# Editing a minibinder against a Bacteroidota ABC transporter domain

A helical phenylalanine stood out at the target site, one of a cluster of aromatic residues bordered by an acidic loop. The target was an ABC transporter domain-containing protein from Bacteroidota, possibly a single domain of it, and the binder had 71 residues. All structures were predicted, and every binding outcome was computed from them rather than measured.

Target sequence: MITLDNISKRFENSWIFKNISYSFADGSRYAVLGNNGSGKSTLLRCIAGIHAVNKGSITYTINGQPVAPENFYPHYSFCAPGMDIIEEMTLEEFLKFHFSFKPALPGYTVTDVIREIELKHFAGQQIRNFSSGMKQRVKLGQALFSHTPIVFLDEPCTNLDKKGIDLYQHLLALTTTAERTIIIASNDPREYPAADHILDMNTLSHSDKLTVG

Starting binder: MTIEEIRDKLIPMTKEELIELLEEAVDDYIDDKSPESEKFVLYVKMVLKIRPLTQYKKVKENYDRFLEALR

A model of the two together, with the target as the first chain:
Amino acid sequence: MITLDNISKRFENSWIFKNISYSFADGSRYAVLGNNGSGKSTLLRCIAGIHAVNKGSITYTINGQPVAPENFYPHYSFCAPGMDIIEEMTLEEFLKFHFSFKPALPGYTVTDVIREIELKHFAGQQIRNFSSGMKQRVKLGQALFSHTPIVFLDEPCTNLDKKGIDLYQHLLALTTTAERTIIIASNDPREYPAADHILDMNTLSHSDKLTVG
Amino acid sequence: MTIEEIRDKLIPMTKEELIELLEEAVDDYIDDKSPESEKFVLYVKMVLKIRPLTQYKKVKENYDRFLEALR
Repeated sequence: MITLDNISKRFENSWIFKNISYSFADGSRYAVLGNNGSGKSTLLRCIAGIHAVNKGSITYTINGQPVAPENFYPHYSFCAPGMDIIEEMTLEEFLKFHFSFKPALPGYTVTDVIREIELKHFAGQQIRNFSSGMKQRVKLGQALFSHTPIVFLDEPCTNLDKKGIDLYQHLLALTTTAERTIIIASNDPREYPAADHILDMNTLSHSDKLTVG
Repeated sequence: MTIEEIRDKLIPMTKEELIELLEEAVDDYIDDKSPESEKFVLYVKMVLKIRPLTQYKKVKENYDRFLEALR
């Protein structure tokens, strides 16, 4: 369970969101909707512990046990458009090293994951030579196939064509279990086909453009 | 050293220690250009990627030095 208690986030003199309170239950799928600039990506990064909130607190309970914020990162995987992947590695090297930190789902080898993201013939190639759509598939592969109870997906269909979006939806269905919590920041209904809960940044947060400093 | 041994050595390090290690690893790579020093830079960068960091500027500066040396 992830509990947000009156959290607010600011960069410089501009509030991104204010006074969000919400609880994400285990084993549910959430879609967080909002226009570009509404703060949905910032919210996911605050929950993941990548950004510190300015006000309020976030609490984590994993397998019925409290987890300190500094110890939360092993329990989630993350996919976002601007996320850093080590592009200087080959695809096989990157996934092998990534899965040494966050083991692959039971029954999946690195070779299996490469096949599932449809990059079998590129295993030995450096990721920096991949198209933007291929890089997005790598980001999806490392996020979805990590054996973590929580998955954050920020605009997961970025840089994907129709075939890539179909692949994403298949991979999401393949890797979603009843125990897995999935939180998707999105503006595109194709990104959250089986969401249990739909949240809107505008109703979660009170952000007033007239107060922009 | 195996990937697991490198991981287990690097994980207990503080953020500050990992950032310093990245700088040293990049200096070593610039000096010798070996495949081993190149791989070690990549491993340290990966550990820094997995952990939440507030000192992104130093990580970016040292990794940019590495990328420049790769060219």

That phenylalanine, target F101, lay against binder helices 1 and 3. Helix 3 also covered the target's Y73, F94 and F97 and reached its loop at D84, I86 and M89, while helix 4 met target E88. Each round was compared with the reference, the best design up to that point.

## Round 1: V47→A

Predicted affinity increased with V47→A in binder helix 3. Alanine still touched target F101, as valine had, and binder I6 gained contact with target F97. The smaller side chain may have let the helices settle closer to the aromatic cluster. This design became the reference.

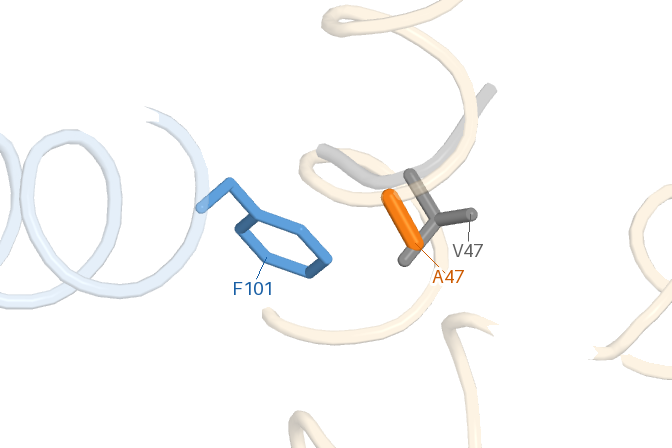
V47→A beside target F101, with the old side chain in gray, the new one in orange and target residues in blue. These views use one predicted model apiece and draw its polar contacts as dashes; a bond that most other predictions lack is treated as absent in the text.

## Round 2: L42→T

L42→T, also in helix 3, decreased predicted affinity. Leucine had rested on target M89, and threonine touched both M89 and I86. Despite the added neighbor, a short, polar side chain probably covered this hydrophobic spot less well. Leucine stayed.

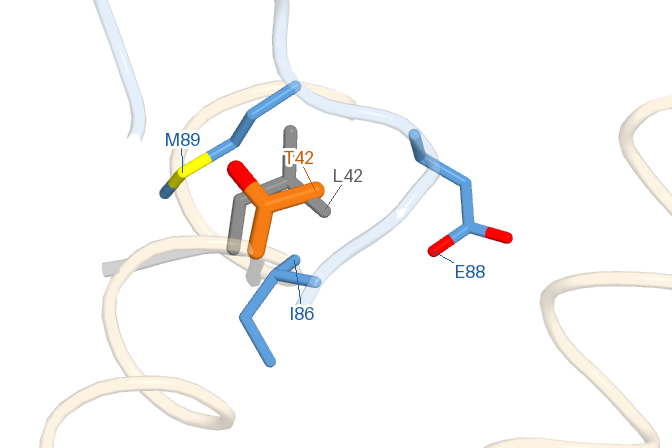
L42→T with target I86, E88 and M89.

## Round 3: Y63→V

With Y63→V in helix 4, predicted affinity decreased sharply. The tyrosine had lain against target E88 and hydrogen-bonded to it, whereas the variant could not be placed reliably on the target. Valine lacks both the reach and the hydroxyl, and either loss could have mattered.

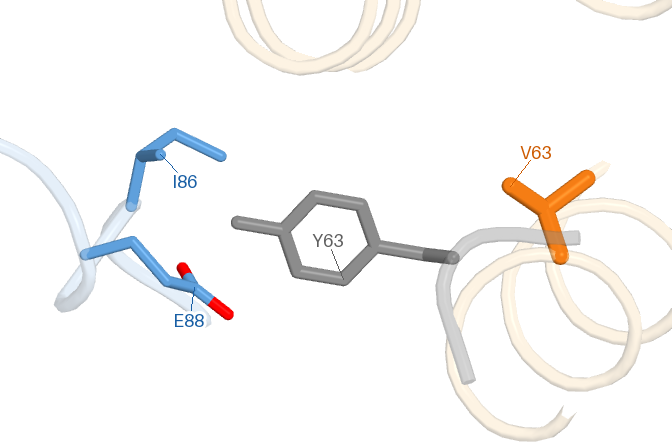
Y63→V with target I86 and E88.

## Round 4: Y43→E/I50→L

The helix 3 pair Y43→E/I50→L brought a large decrease in predicted affinity. Binder Y43 had contacted target M89 and F97, and binder I50 had met target Y73 and F101. No dependable binding arrangement emerged. A carboxylate beside nonpolar groups or leucine's different branching could have been responsible, and the round did not separate them.

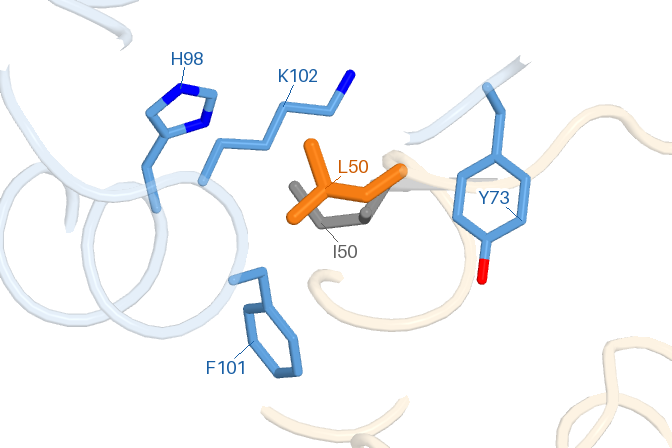
I50→L with target Y73, H98, F101 and K102.

## Round 5: I6→V/M46→Q

Predicted affinity decreased steeply for I6→V/M46→Q. In helix 1, valine kept isoleucine's contact with target F97. In helix 3, methionine had nestled among target I86, F94, F97 and H98; glutamine exchanged H98 for M89. Binder K49 left target F94 and hydrogen-bonded to the D84 backbone. Burying a polar amide among hydrophobic side chains was a plausible cost, though the shorter valine may have contributed.

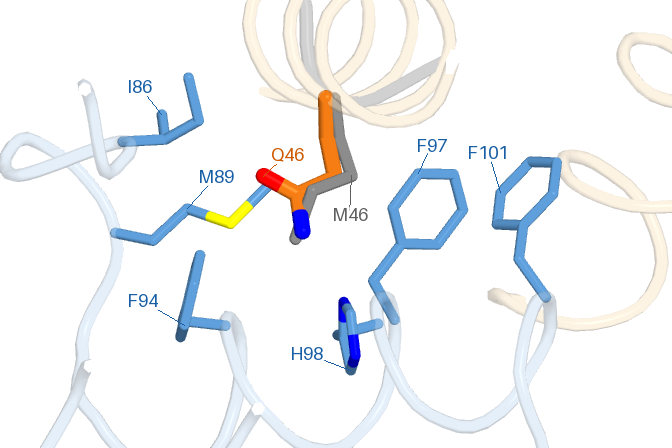
M46→Q among target I86, M89, F94, F97, H98 and F101.

## Round 6: R71→K

R71→K left predicted affinity essentially unchanged. Neither basic residue at the binder's C-terminus engaged the target consistently, and a new contact between binder P52 and target G49 brought no evident benefit. The reference kept arginine.

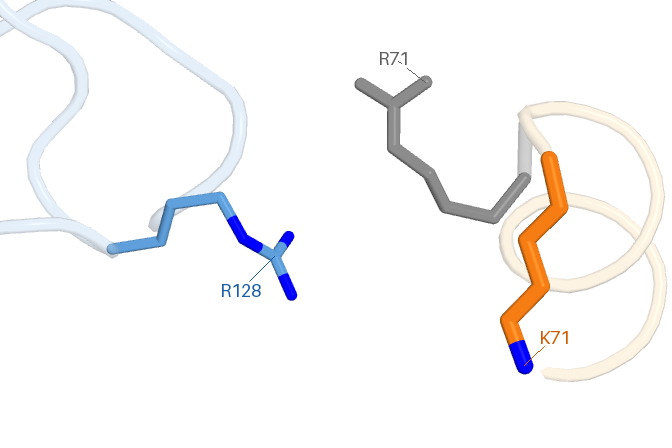
R71→K shown with target R128.

## Round 7: Y43→R

Predicted affinity held about level with Y43→R. Arginine retained tyrosine's contact with target F97 but not M89, while binder L42 picked up target I86. Arginine's long stem and flat guanidinium group may have substituted for the ring. The change was not carried forward.

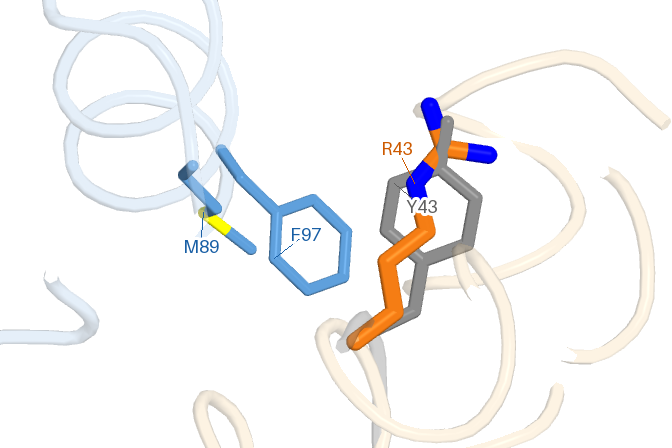
Y43→R with target M89 and F97.

## Round 8: A47→K

A47→K caused a large decrease in predicted affinity. Lysine still touched target F101 and added a hydrogen bond to target Y73, but binder R7 lost its hydrogen bond to the target S100 backbone. Alanine had now outperformed both valine and lysine, suggesting that space beside F101 was tight.

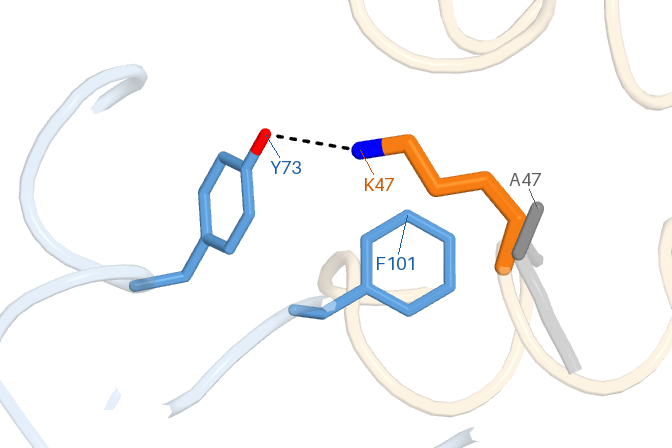
A47→K with target Y73 and F101.

## Round 9: L42→E

For L42→E, predicted affinity decreased greatly. Leucine had covered target M89, but the glutamate variant had no well-defined position on the target. Like threonine, glutamate brought polarity to a hydrophobic spot, and its charge may also have been repelled by nearby target E88.

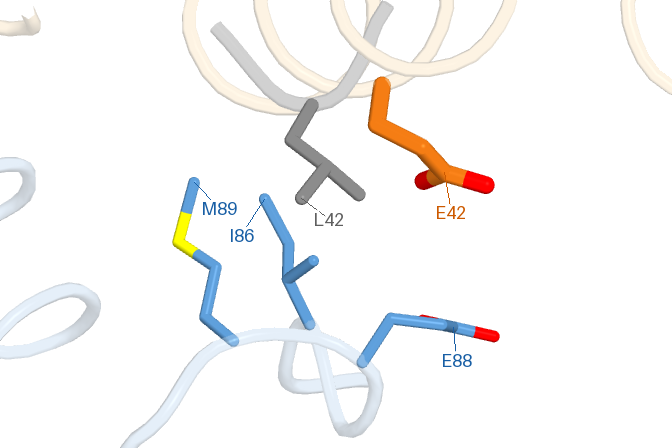
L42→E with target I86, E88 and M89.

## Round 10: K45→W/L67→K

Together, K45→W/L67→K decreased predicted affinity. Tryptophan in helix 3 kept lysine's contact with target I86 but gave up the salt bridge to D84. In helix 4, lysine only grazed target E88, where leucine had rested. Binder L42 gained target I86, but binder I6, K49 and Y63 lost their packing against F97, F94 and E88, respectively. Neither change could be blamed alone.

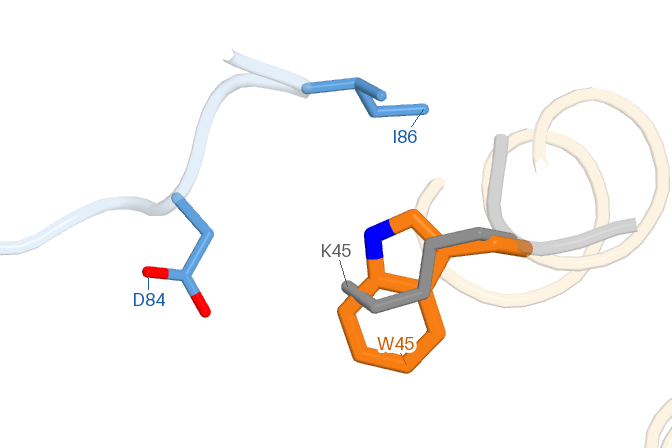
K45→W with target D84 and I86.

## Round 11: I11→D/Q55→H

I11→D/Q55→H increased predicted affinity. Aspartate in helix 1 touched target F101, as isoleucine had, and binder loop position 55 made no lasting target contact with either residue. The contacts did not explain the gain. Both changes entered the reference.

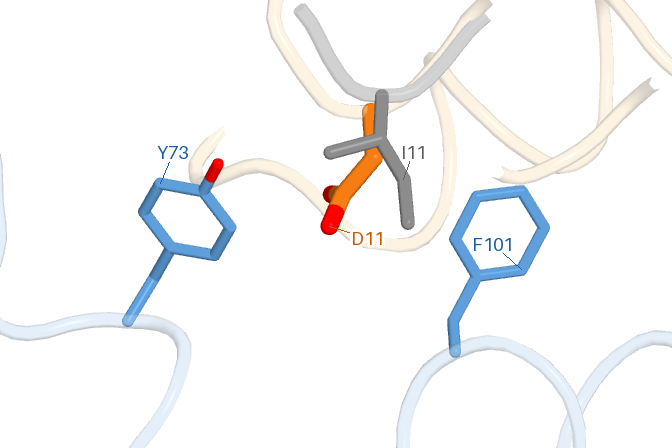
I11→D with target Y73 and F101.

## Round 12: K39→L/I50→A

A large decrease in predicted affinity followed K39→L/I50→A in helix 3. Binder K39 had formed a salt bridge with target E93, and binder I50 had bridged target Y73 and F101. The modelled complex became uncertain. Losing the charge pair, the hydrophobic bulk or both could have accounted for this.

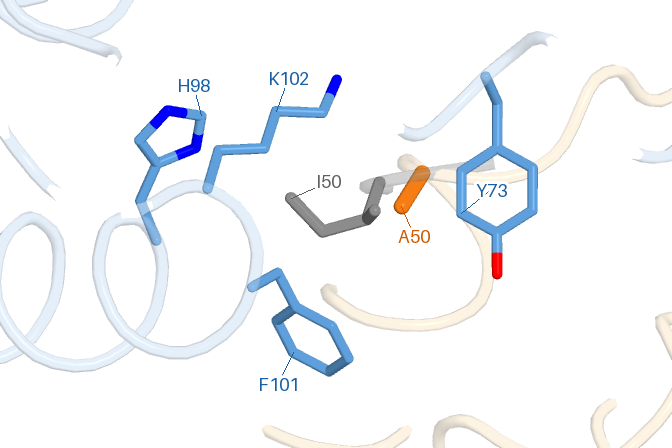
I50→A with target Y73, H98, F101 and K102.

## Round 13: K49→D/Y63→H

Predicted affinity decreased markedly with K49→D/Y63→H. The helix 3 lysine had stretched along target I85, I86 and F94, whereas aspartate only brushed I86. Histidine lost tyrosine's hydrogen bond and packing with target E88. The binder shifted, and its D11 left target F101. Both replacements were shorter, and aspartate placed negative charge near target D84, so either could have loosened the fit.

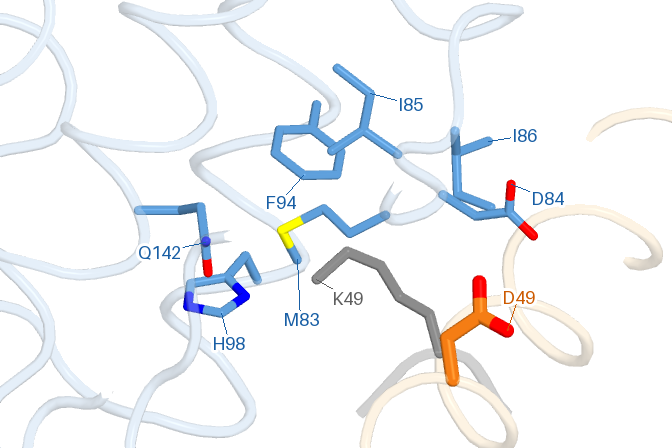
K49→D with target M83, D84, I85, I86, F94, H98 and Q142.

## Round 14: R7→F/L42→R

R7→F/L42→R decreased predicted affinity by a wide margin. In helix 1, R7 had lain against target S100 and F101 and hydrogen-bonded to the S100 backbone, which a phenylalanine side chain cannot do. Binder L42 had covered target M89. No convincing complex was obtained. The result fitted a preference for nonpolar character at 42 without isolating it.

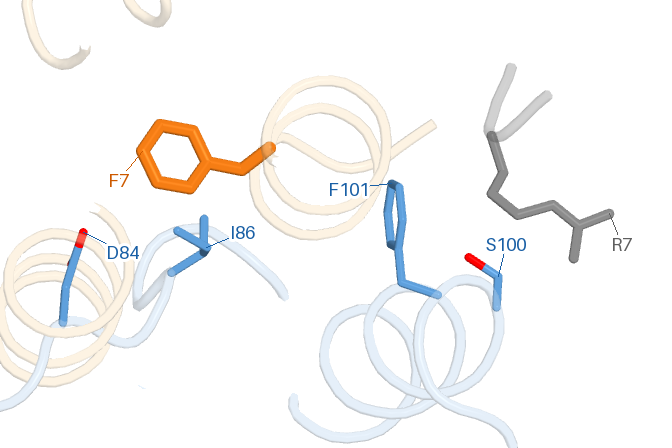
R7→F, with the variant laid onto the earlier design's pose, shown with target D84, I86, S100 and F101.

## Round 15: D11→I/K45→W

With D11→I/K45→W, predicted affinity decreased heavily. The restored isoleucine touched target F101, as aspartate had. Tryptophan again kept target I86 and forfeited the D84 salt bridge. Binder L42 gained target E88, but binder K49 lost I86 and F94, and binder I50 lost Y73. Both designs containing W45 had fared worse, suggesting a cost, though each carried another change.

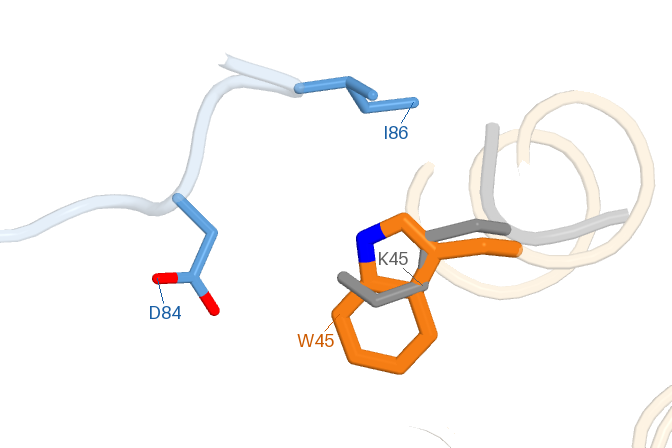
K45→W beside target D84 and I86.

## Round 16: P52→G

Predicted affinity increased with P52→G, in the loop after helix 3. Proline had contacted target G49, I50 and Y73, while glycine only skimmed target I50. Elsewhere, binder L42 gained target I86 and E88, and binder K49 formed a hydrogen bond to target Q142. A more flexible backbone may have let helix 3 seat better. This became the reference.

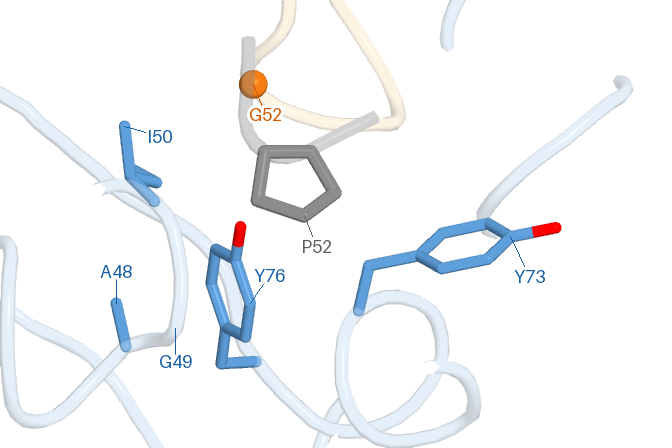
P52→G with target A48, G49, I50, Y73 and Y76.

## Round 17: I3→E/R51→F

I3→E/R51→F produced a large decrease in predicted affinity. In helix 1, isoleucine had touched target K96 and F97; glutamate formed a salt bridge with K96 but left F97. At the end of helix 3, phenylalanine kept arginine's contact with target Y73. Binder D11 lost target F101, and binder I50 lost target K102. Uncovering F97 may have outweighed the salt bridge, but F51 could also have been responsible.

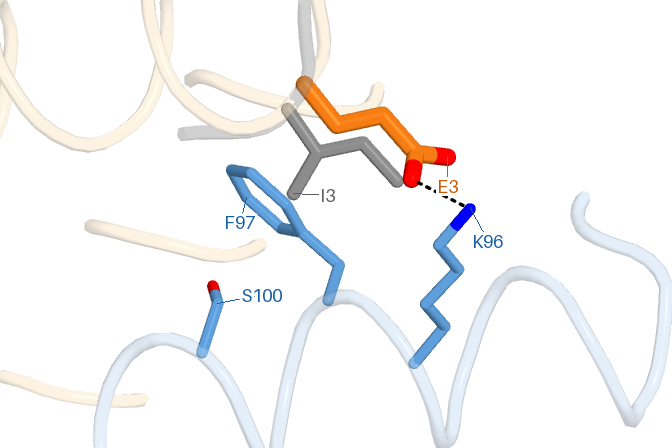
I3→E with target K96, F97 and S100.

## Round 18: I3→M

Predicted affinity stayed about the same with I3→M. Methionine preserved the contacts with target K96 and F97, although binder I6 lost F97. Either hydrophobic side chain appeared to serve, and isoleucine was retained.

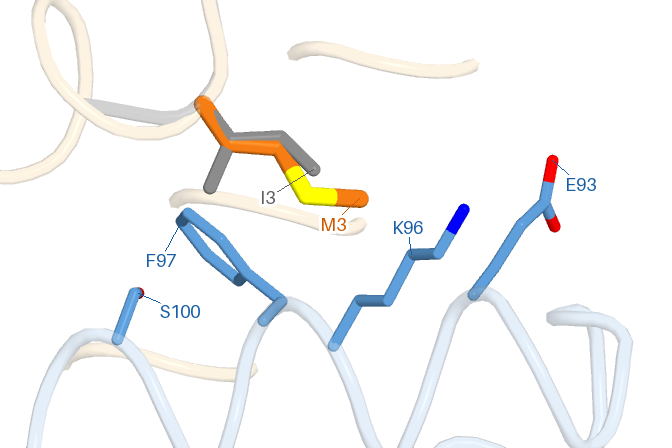
I3→M with target E93, K96, F97 and S100.

## The final design

The best design came from round 16 and carried I11→D/V47→A/P52→G/Q55→H. Its predicted affinity was far above the starting binder's, and its interface was modelled with confidence. In that model, binder T54 touched target D84, and binder H55 lay against target I50 and H51.

Final binder: MTIEEIRDKLDPMTKEELIELLEEAVDDYIDDKSPESEKFVLYVKMALKIRGLTHYKKVKENYDRFLEALR

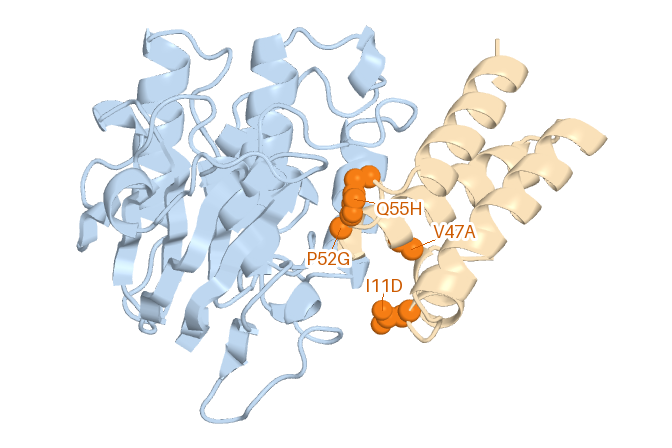
The final complex, with the target in pale blue, the binder in pale orange and side chains that differ from the start as orange spheres.

## What the predictions favored

The predictions favored a hydrophobic face on helix 3, with binder L42 over target I86 and M89, M46 among F94, F97 and H98, and binder I50 between Y73 and F101. Single changes supported leucine at 42, a small residue at 47, glycine at 52 and tyrosine at 63 to reach target E88. Position 3 accepted isoleucine or methionine, and position 43 accepted tyrosine or arginine.

Around that core, the favored design kept binder R7 bonded to the target S100 backbone, K39 paired with E93, K45 paired with D84, and K49 reaching F94 and Q142. Support for these, and for binder M46, I50, D11 and H55, came only from paired changes.

The predictions argued against polar or acidic residues at 42, bulk at 47 and a short side chain at 63. A new hydrogen bond or salt bridge did not rescue designs that lost contacts elsewhere around the aromatic cluster.